Target, the ribosomal processing cysteine protease Prp from Catonella: MIKVVVSVDKNGDYKSIEFSGHALFADYGNDIVCAAVSILALNTLNSIEALCGDEFNAIDNAAKGYLKAEFKGKLSEKADLLMKSLMLGLDGISHEYGKKFITILRQEV

Starting antibody Fv, with its heavy chain (HC) and light chain (LC) each numbered sequentially: VH: EVQLVESGGGLVQPGRSLRLSCTTSGFTFSDYDISWFRQAPGKGLEWVGFIVIKKHGSTAEYAAFVKGRFTISRDDSRSIAYLQMTSLKPEDTAVYYCSRDDHLDTNFDYWGQGTLVTVSS VL: DILMTQTPLSLSVTPGQPASISCKSSQSLVDSDGNTNLYWYLQKPGQSPQLLIYEVSKRASGVPERFSGSGSGTDFTLKIRRVEAEDVGVYYCMQDLLLPYTFGQGTKVEIK

The predicted pose of the binder on its target:
């Protein structure tokens, strides 16, 4: 099971996103859900950095299937859109495969 | 008409192995995930693990206290799920239940009658 | 792990009187779709568990109207408006938001 925890402030601005799952970001073999979540997460964060220029702290442990991004301040309009796109994709995977594969939690901070 | 029947329980010595079966009827087995639960004598219910439908790869998940010792499998052609238990401990003594759920809605609406596993020297 | 705490652990009720069981979770059971992942099961003496309530307040098929569930977030209640002899047993709340699925300790309901 993949667990995604997204943190937003009271204005709805993204503060962090955390991914965990045994095979996530590592050797997921034939696990298509882990593969899909891994590429969505990595592509989104790489795009925020390379295309939007927004800064974030990344804490990762690929051997443990762990990644957390902590955004430094309010995201640019472009980076915010990329985060919304990521959440749309993750919601789609969750609705297709169910909570046994991926659970998304939203927290207000 | 929906029926699940657990079998294979009994008395076994610590360190030994035992395989439980969950035989099902009255529904399309391939459309349902199967969960195993247990209940130690006089105690509450505890989730053991599940196996998902073949459409989603028949992957299994386990509670931490059994991970590495128990294996869940399914045979869709026979409509049977299995719980293979190894390295059994006295703490594994319980009535074991199987239940189904729709992978879209995780209601455990039907349960078997249970099979008792006693791990004692 | 999400801890599920039931109170009381034992309840002795005069037939025809109401009964109320509390279940508290160590964290919110609300998922990203806004659904609340809280269930109630009854285990009658010598029987396997049976589903009573799903999604906080929805009665499973064949469950009498005297059973009702309520609550939100982390605090949930199962009520039996008029307890009958067939309602004796142990009641469990359960969550399936996160693995491992966890149950409350159970509330034993007896007729006085």
């Amino acid at each position: 099971m993949i667990k995604v925890v997204v943190s937003v402030d009271k204005n709805g601005d993204y503060k962090s996103i955390e991914f965990s799952g045994h095979a996530l970001f590592a050797d997921y073999g034939n696990d298509i859900v882990c593969a899909a979540v891994s590429i969505l997460a990595l592509n989104t964060l790489n795009s925020i950095e390379a295309l939007c220029g927004d800064e974030f702290n990344a804490i990762d442990n690929a051997a443990k299937g762990y990644l957390k991004a902590e955004f430094k301040g309010k995201l640019s309009e472009k980076a915010d859109l990329l985060m919304k796109s990521l959440m749309l994709g993750l919601d789609g995977i969750s609705h297709e495969y169910g909570k046994k594969f991926i659970t998304i939690l939203r927290q207000e901070v | 008409e929906v029926q699940l029947v657990e079998s294979g329980g009994g008395l076994v010595q610590p360190g030994r192995s035992l395989r439980l079966s969950c035989t099902t009827s009255g529904f399309t087995f391939s459309d349902y995930d199967i969960s195993w639960f247990r209940q130690a004598p006089g105690k509450g219910l505890e989730w053991v693990g599940f196996i998902v439908i073949k459409k989603h790869g028949s992957t299994a998940e386990y509670a931490a206290f059994v991970k590495g010792r128990f294996t869940i499998s399914r045979d869709d052609s026979r409509s049977i799920a299995y719980l293979q238990m190894t390295s059994l401990k006295p703490e594994d003594t319980a009535v074991y239940y199987c239940s189904r759920d729709d992978h879209l809605d995780t209601n455990f609406d039907y349960w078997g009658q249970g099979t008792l596993v006693t791990v004692s020297s | 792990d999400i801890l599920m705490t039931q109170t009381p652990l034992s309840l002795s009720v005069t037939p025809g009187q109401p009964a109320s069981i509390s279940c508290k979770s160590s964290q919110s059971l609300v998922d990203s779709d806004g659904n609340t992942n809280l269930y109630w099961y009854l285990q009658k003496p010598g029987q396997s568990p049976q589903l009573l309530i799903y999604e906080v307040s929805k009665r499973a098929s064949g469950v009498p109207e005297r059973f009702s569930g309520s609550g939100s977030g982390t605090d949930f209640t199962l009520k039996i408006r008029r307890v009958e002899a067939e309602d004796v047993g142990v009641y469990y709340c359960m969550q399936d938001l996160l693995l491992p699925y966890t149950f409350g300790q159970g509330t034993k309901v007896e007729i006085k």

All structures and binding effects here are computed estimates that would need confirming by experiment.

## Step 1: HC 50 and LC 33

Is predicted binding worse or better with HC F50L and LC D33G? Far worse. In the starting design, HC F50 rests against target K100, and LC D33 hydrogen-bonds to target H95. Leucine removes the aromatic face and glycine removes the side chain entirely. The variant cannot be placed reliably on the target, and either loss could be responsible.

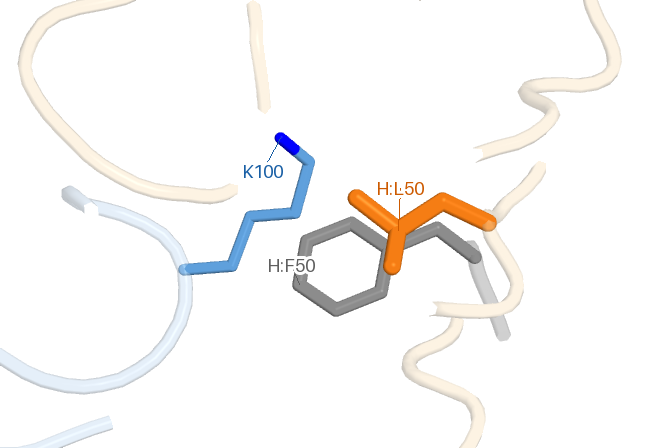
HC F50L near target K100, with the old side chain in gray, the new one in orange and the target in blue. These views use one predicted model apiece and draw its polar contacts as dashes; the text follows the consensus of the predictions, so the two can differ.

## Step 2: HC 50 and LC 101

Do HC F50Y and LC Y101H make this a weaker binder in the model? Yes, much weaker, with no dependable binding geometry. Tyrosine adds just a hydroxyl to the ring beside target K100, while histidine replaces an LC tyrosine that only grazes the same lysine. Even modest changes around K100 may be costly.

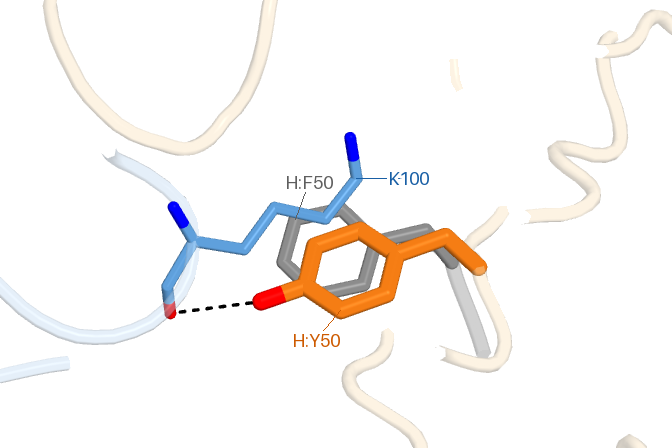
HC F50Y beside target K100.

## Step 3: HC 50 and LC 98

After HC F50W and LC L98T, is the antibody expected to bind more or less avidly? Far less avidly, it seems. Tryptophan enlarges the ring next to target K100, and threonine shortens the leucine that lay against target T103. The model settles on no convincing complex, so the new contacts are unknown.

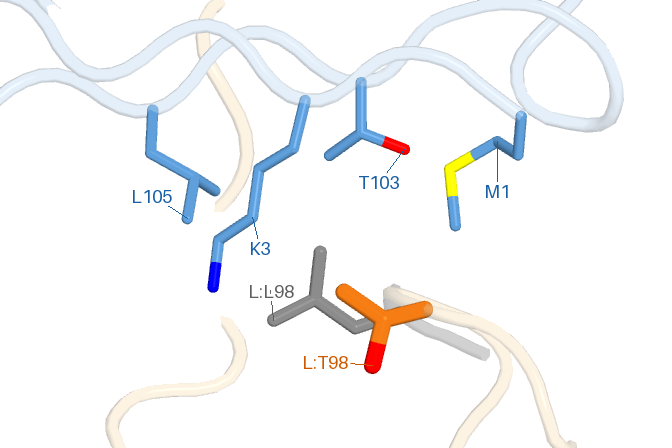
LC L98T with target M1, K3, T103 and L105.

## Step 4: HC 50 and LC 99

Is the variant with HC F50W and LC L99I predicted to bind more strongly? No, more weakly. Tryptophan still meets target K100 and isoleucine still meets target M1, so the contacts do not explain the drop. Since tryptophan can be accommodated here, LC L98T probably contributed to the larger loss in step 3. The starting design remains the current lead.

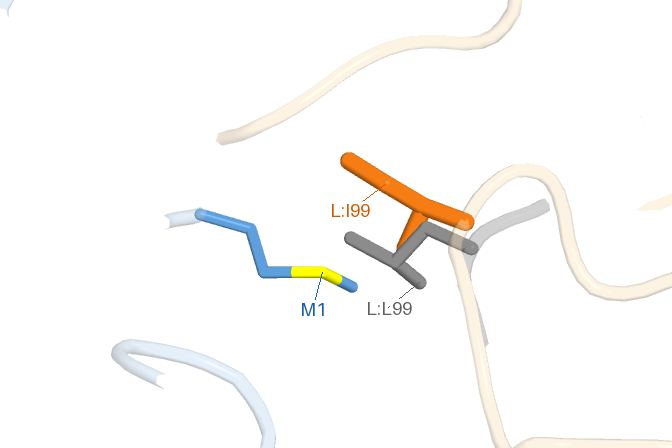
LC L99I beside target M1.

## Step 5: LC 32 and LC 99

Is modelled binding worse or better with LC S32H and LC L99Q? Better, and the pair becomes the current lead. LC H32 keeps serine's contact with target I104 and adds a backbone-to-backbone hydrogen bond to it. LC Q99 still touches target M1, but its amide can also hydrogen-bond to the target K100 backbone, which leucine's side chain cannot. These bonds plausibly outweigh the packing lost between LC D33 and target H95.

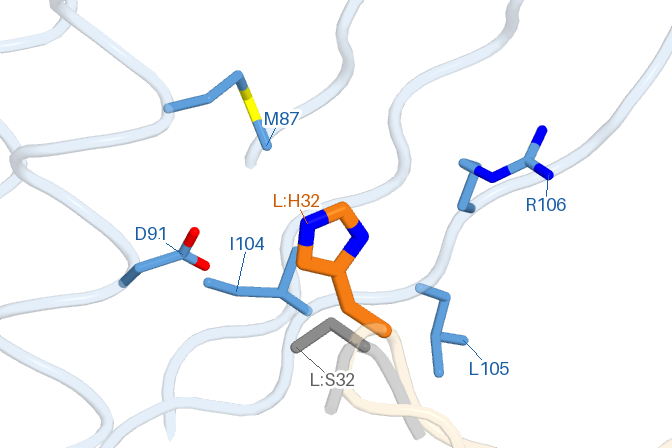
LC S32H among target M87, D91, I104, L105 and R106.

## Step 6: HC 56 and LC 37

Would HC H56K and LC N37H weaken predicted binding? They strengthen it, in fact, and both are carried forward. Like the histidine before it, HC K56 lies against target Y97 and F101, but its long, positive side chain also forms a salt bridge with target E96 and a hydrogen bond to that residue's backbone. LC H37 preserves asparagine's hydrogen bond to target K99 and adds packing. Either could supply the gain.

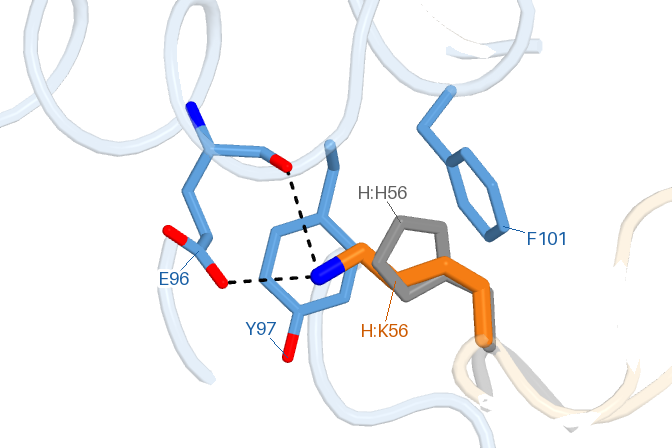
HC H56K with target E96, Y97 and F101.

## Step 7: HC 54 and HC 102

After HC K54P and HC D102L, is computed binding more or less avid? More avid, it seems, and this becomes the current lead. Neither position touches the target consistently before or after, so contacts offer no explanation. Proline may stiffen CDR-H2, and removing a charge may alter CDR-H3, but these are guesses.

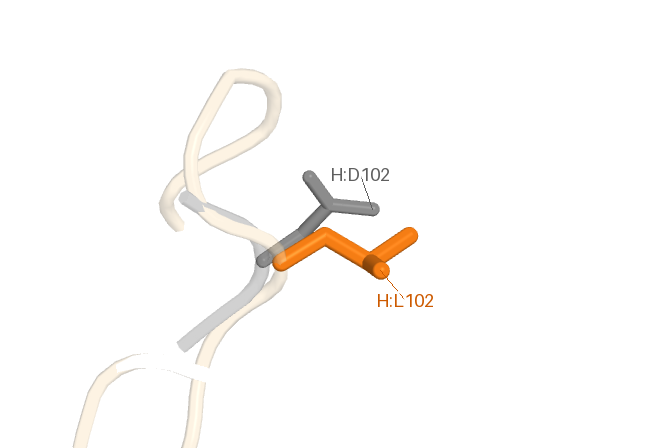
HC D102L, with no target residue close enough to show.

## Step 8: LC 32 and LC 37

Is the variant with LC H32W and LC H37W predicted to bind more strongly? Yes, and both tryptophans join the current lead. LC W32 gives up histidine's hydrogen bond to target D91 and one to the target I104 backbone, but keeps the backbone pairing with I104 and spreads across target V6, M87, I104 and R106. This largely hydrophobic patch plausibly suits a broad ring.

LC W37 lies along target K99 without the former hydrogen bond. HC T106 now supplies one, trading away its packing with K99 and its bond to target K100.

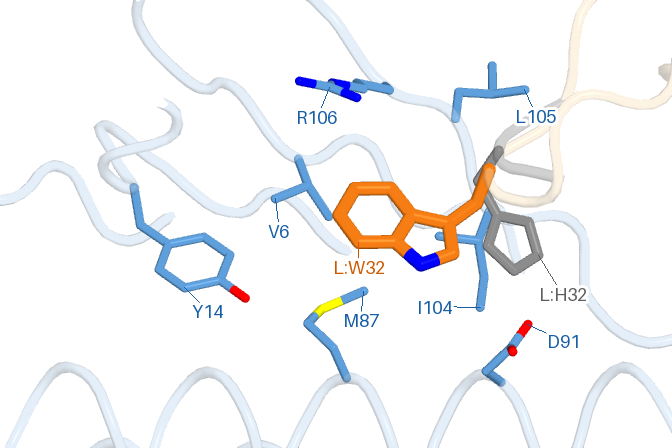
LC H32W with target V6, M87, D91, I104 and R106.

## Step 9: LC 32 and LC 37

Is predicted binding worse or better with LC W32S and LC W37N? Worse. Serine retains the backbone pairing with target I104 but cannot reach target V6 or M87. Asparagine recovers its hydrogen bond to target K99, while HC T106 loses its own. LC D33 regains packing with target H95 and escapes the like charge of target D91, yet this apparently cannot replace the surface the two rings covered.

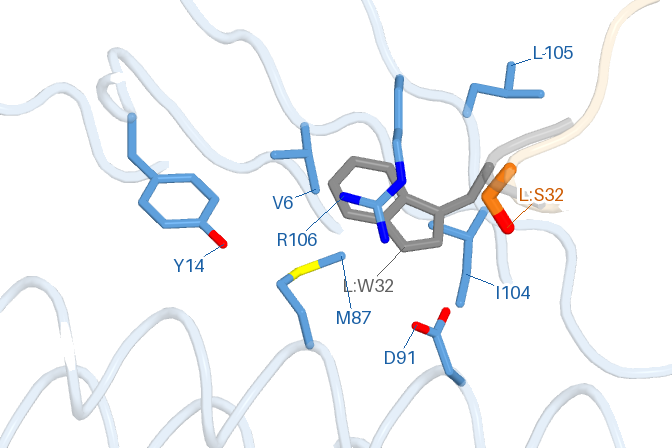
LC W32S with target V6, M87, I104 and R106.

## Step 10: HC 33 and LC 98

Do HC D33F and LC L98Y give a weaker binder in the model? Yes, far weaker. Phenylalanine touches target K100 and F101 but forfeits aspartate's salt bridge to K100. Tyrosine keeps leucine's contacts with target K3 and T103 while exchanging M1 for L105. HC V52 also loses target K100, and HC H103 loses target Y97 and F101, suggesting that the added bulk unsettles neighboring loops.

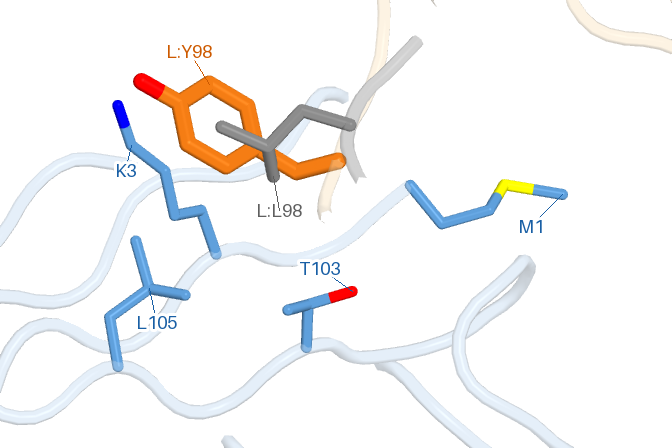
LC L98Y with target M1, K3, T103 and L105.

## Step 11: HC 56 and LC 37

After HC K56Y and LC W37N, is the antibody expected to bind more or less avidly? Less avidly, it seems. Tyrosine maintains the contacts with target Y97, F101 and the E96 backbone, but has no charge for the salt bridge. Asparagine swaps packing against target K99 for a hydrogen bond. The missing charge, the missing ring or both may account for the decline.

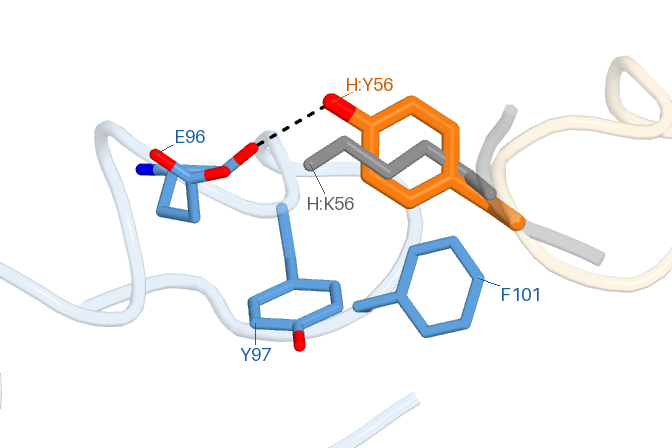
HC K56Y with target E96, Y97 and F101.

## Step 12: HC 50 and LC 99

Is the variant with HC F50Q and LC Q99Y predicted to bind more strongly? No, much more weakly, and its placement is uncertain. The pair removes both the ring beside target K100 and the glutamine that bonds to its backbone and touches target M1. Disturbing two contacts with one lysine may be too much.

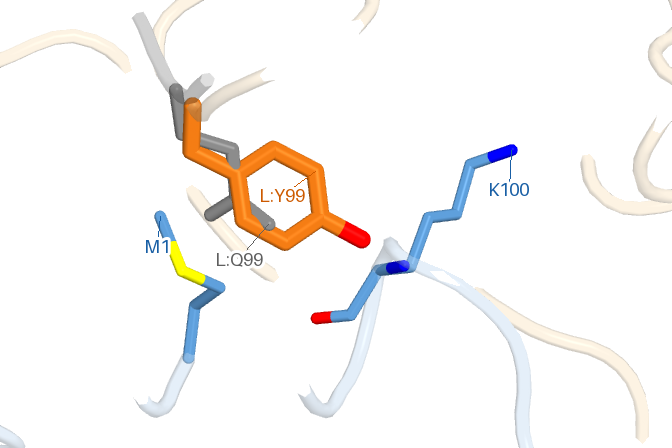
LC Q99Y near target M1 and K100, with the variant overlaid on the earlier design's pose.

## Step 13: HC 33 and LC 98

Is modelled binding worse or better with HC D33T and LC L98R? Far worse. Threonine still touches target K100 but cannot form the salt bridge. Arginine keeps contact with target M1 and K3, but brings its positive charge close to that of K3. Both it and LC L97 lose target T103. Repulsion and lost packing probably add to any cost at HC 33.

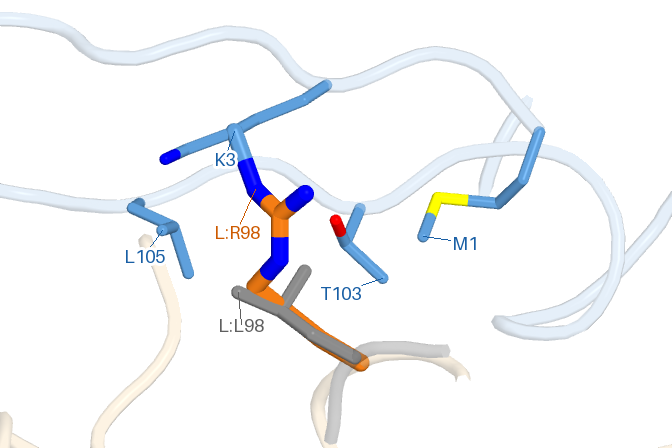
LC L98R with target M1, K3, T103 and L105.

## Step 14: HC 56 and LC 32

Would HC K56Y and LC W32S weaken predicted binding? Yes, greatly, and the antibody docks differently. HC Y56 leaves target E96, Y97 and F101 for T103, I104 and L105. LC S32 abandons the patch around target I104 and hydrogen-bonds to the target M1 backbone. Neither mutation caused such a shift in its earlier pairing, suggesting that the lysine and tryptophan jointly hold the orientation.

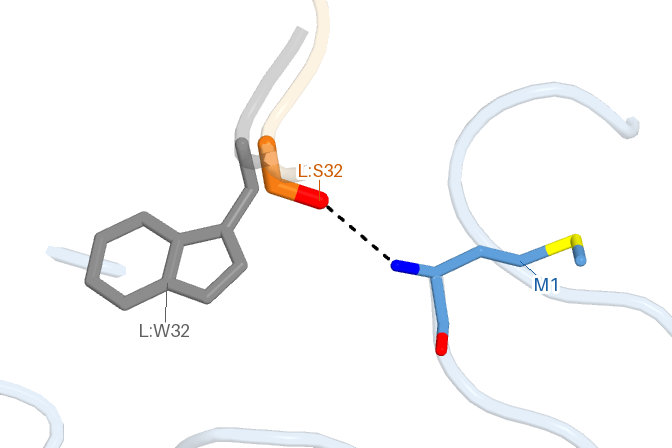
LC W32S near target M1, with the old binder overlaid on the new pose.

## Step 15: HC 52 and HC 104

After HC V52H and HC L104I, is computed binding more or less avid? Far less avid, it seems. Histidine touches target K100 and F101 just as valine does, while isoleucine loses leucine's faint contacts with target H95 through G98. Such small differences do not explain so large a drop, though the bigger, more polar histidine may fit poorly.

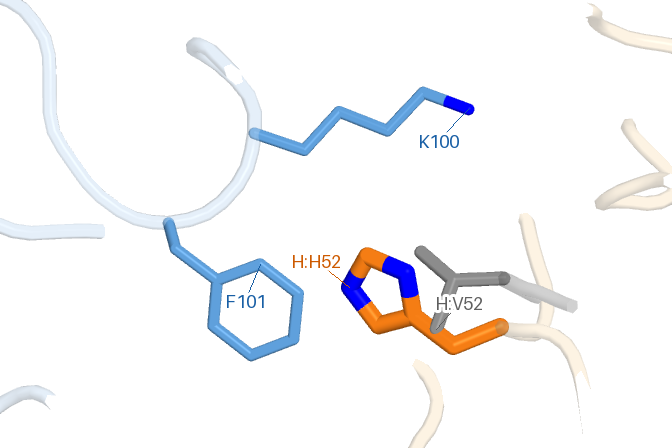
HC V52H with target K100 and F101.

## Step 16: HC 33 and LC 101

Is the variant with HC D33S and LC Y101W predicted to bind more strongly? No, it appears comparable, so the current lead stays. Serine keeps contact with target K100 but loses the salt bridge. Tryptophan presses against that lysine where tyrosine only brushed it, and HC H103 gains a backbone hydrogen bond to it. These gains may compensate, so the salt bridge alone need not explain steps 10 and 13.

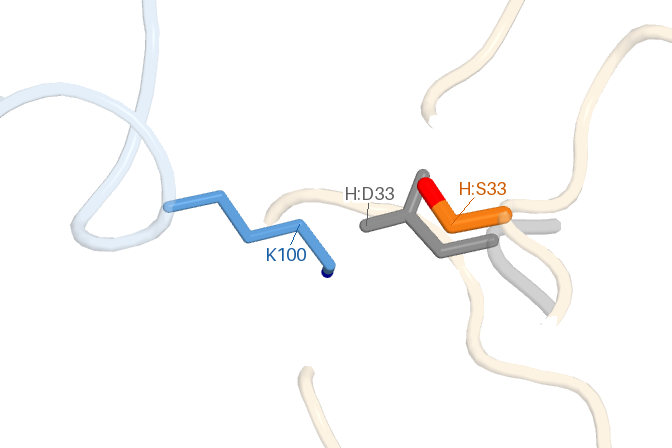
HC D33S beside target K100.

## What the predictions favor

The best design comes from step 8 and carries HC K54P, H56K and D102L with LC S32W, N37W and L99Q. Its modelled interface is confident, and it is predicted to bind far better than the start.

Final sequence: VH: EVQLVESGGGLVQPGRSLRLSCTTSGFTFSDYDISWFRQAPGKGLEWVGFIVIPKKGSTAEYAAFVKGRFTISRDDSRSIAYLQMTSLKPEDTAVYYCSRDLHLDTNFDYWGQGTLVTVSS VL: DILMTQTPLSLSVTPGQPASISCKSSQSLVDWDGNTWLYWYLQKPGQSPQLLIYEVSKRASGVPERFSGSGSGTDFTLKIRRVEAEDVGVYYCMQDLLQPYTFGQGTKVEIK

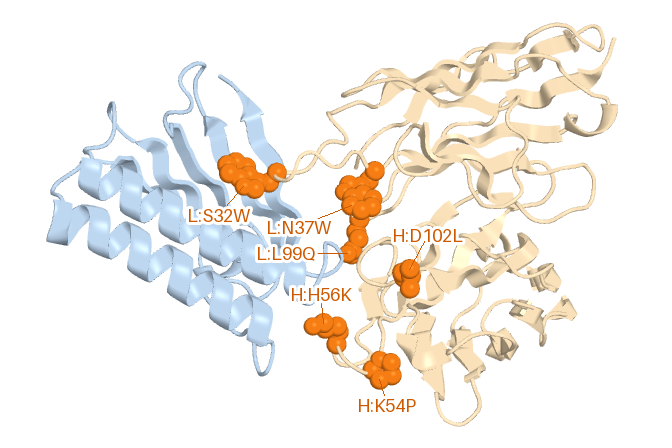
The final complex, with the target in pale blue, the binder in pale orange and side chains that differ from the start as orange spheres.

The predictions favor surrounding target K99 and K100 with both acidic and nonpolar side chains. HC D33 and D101 pair with K100, HC F50 and V52 lie against it, and LC Q99 bonds to its backbone. K99 takes the charge of LC D96, the ring of LC W37 and a hydrogen bond from HC T106.

On either side, the models prefer a long, positive residue at HC 56 for target E96, Y97 and F101, and a broad aromatic at LC 32 for target V6, M87, I104 and R106. Leucines at LC 97 and 98 cover the strand surface around target T103.

The predictions argue against replacing HC F50 or LC L98, placing a positive charge near target K3, dropping the HC D33 salt bridge without compensation, or giving up HC K56 and LC W32 together. Because every mutation came paired with another, these preferences for individual positions remain inferences.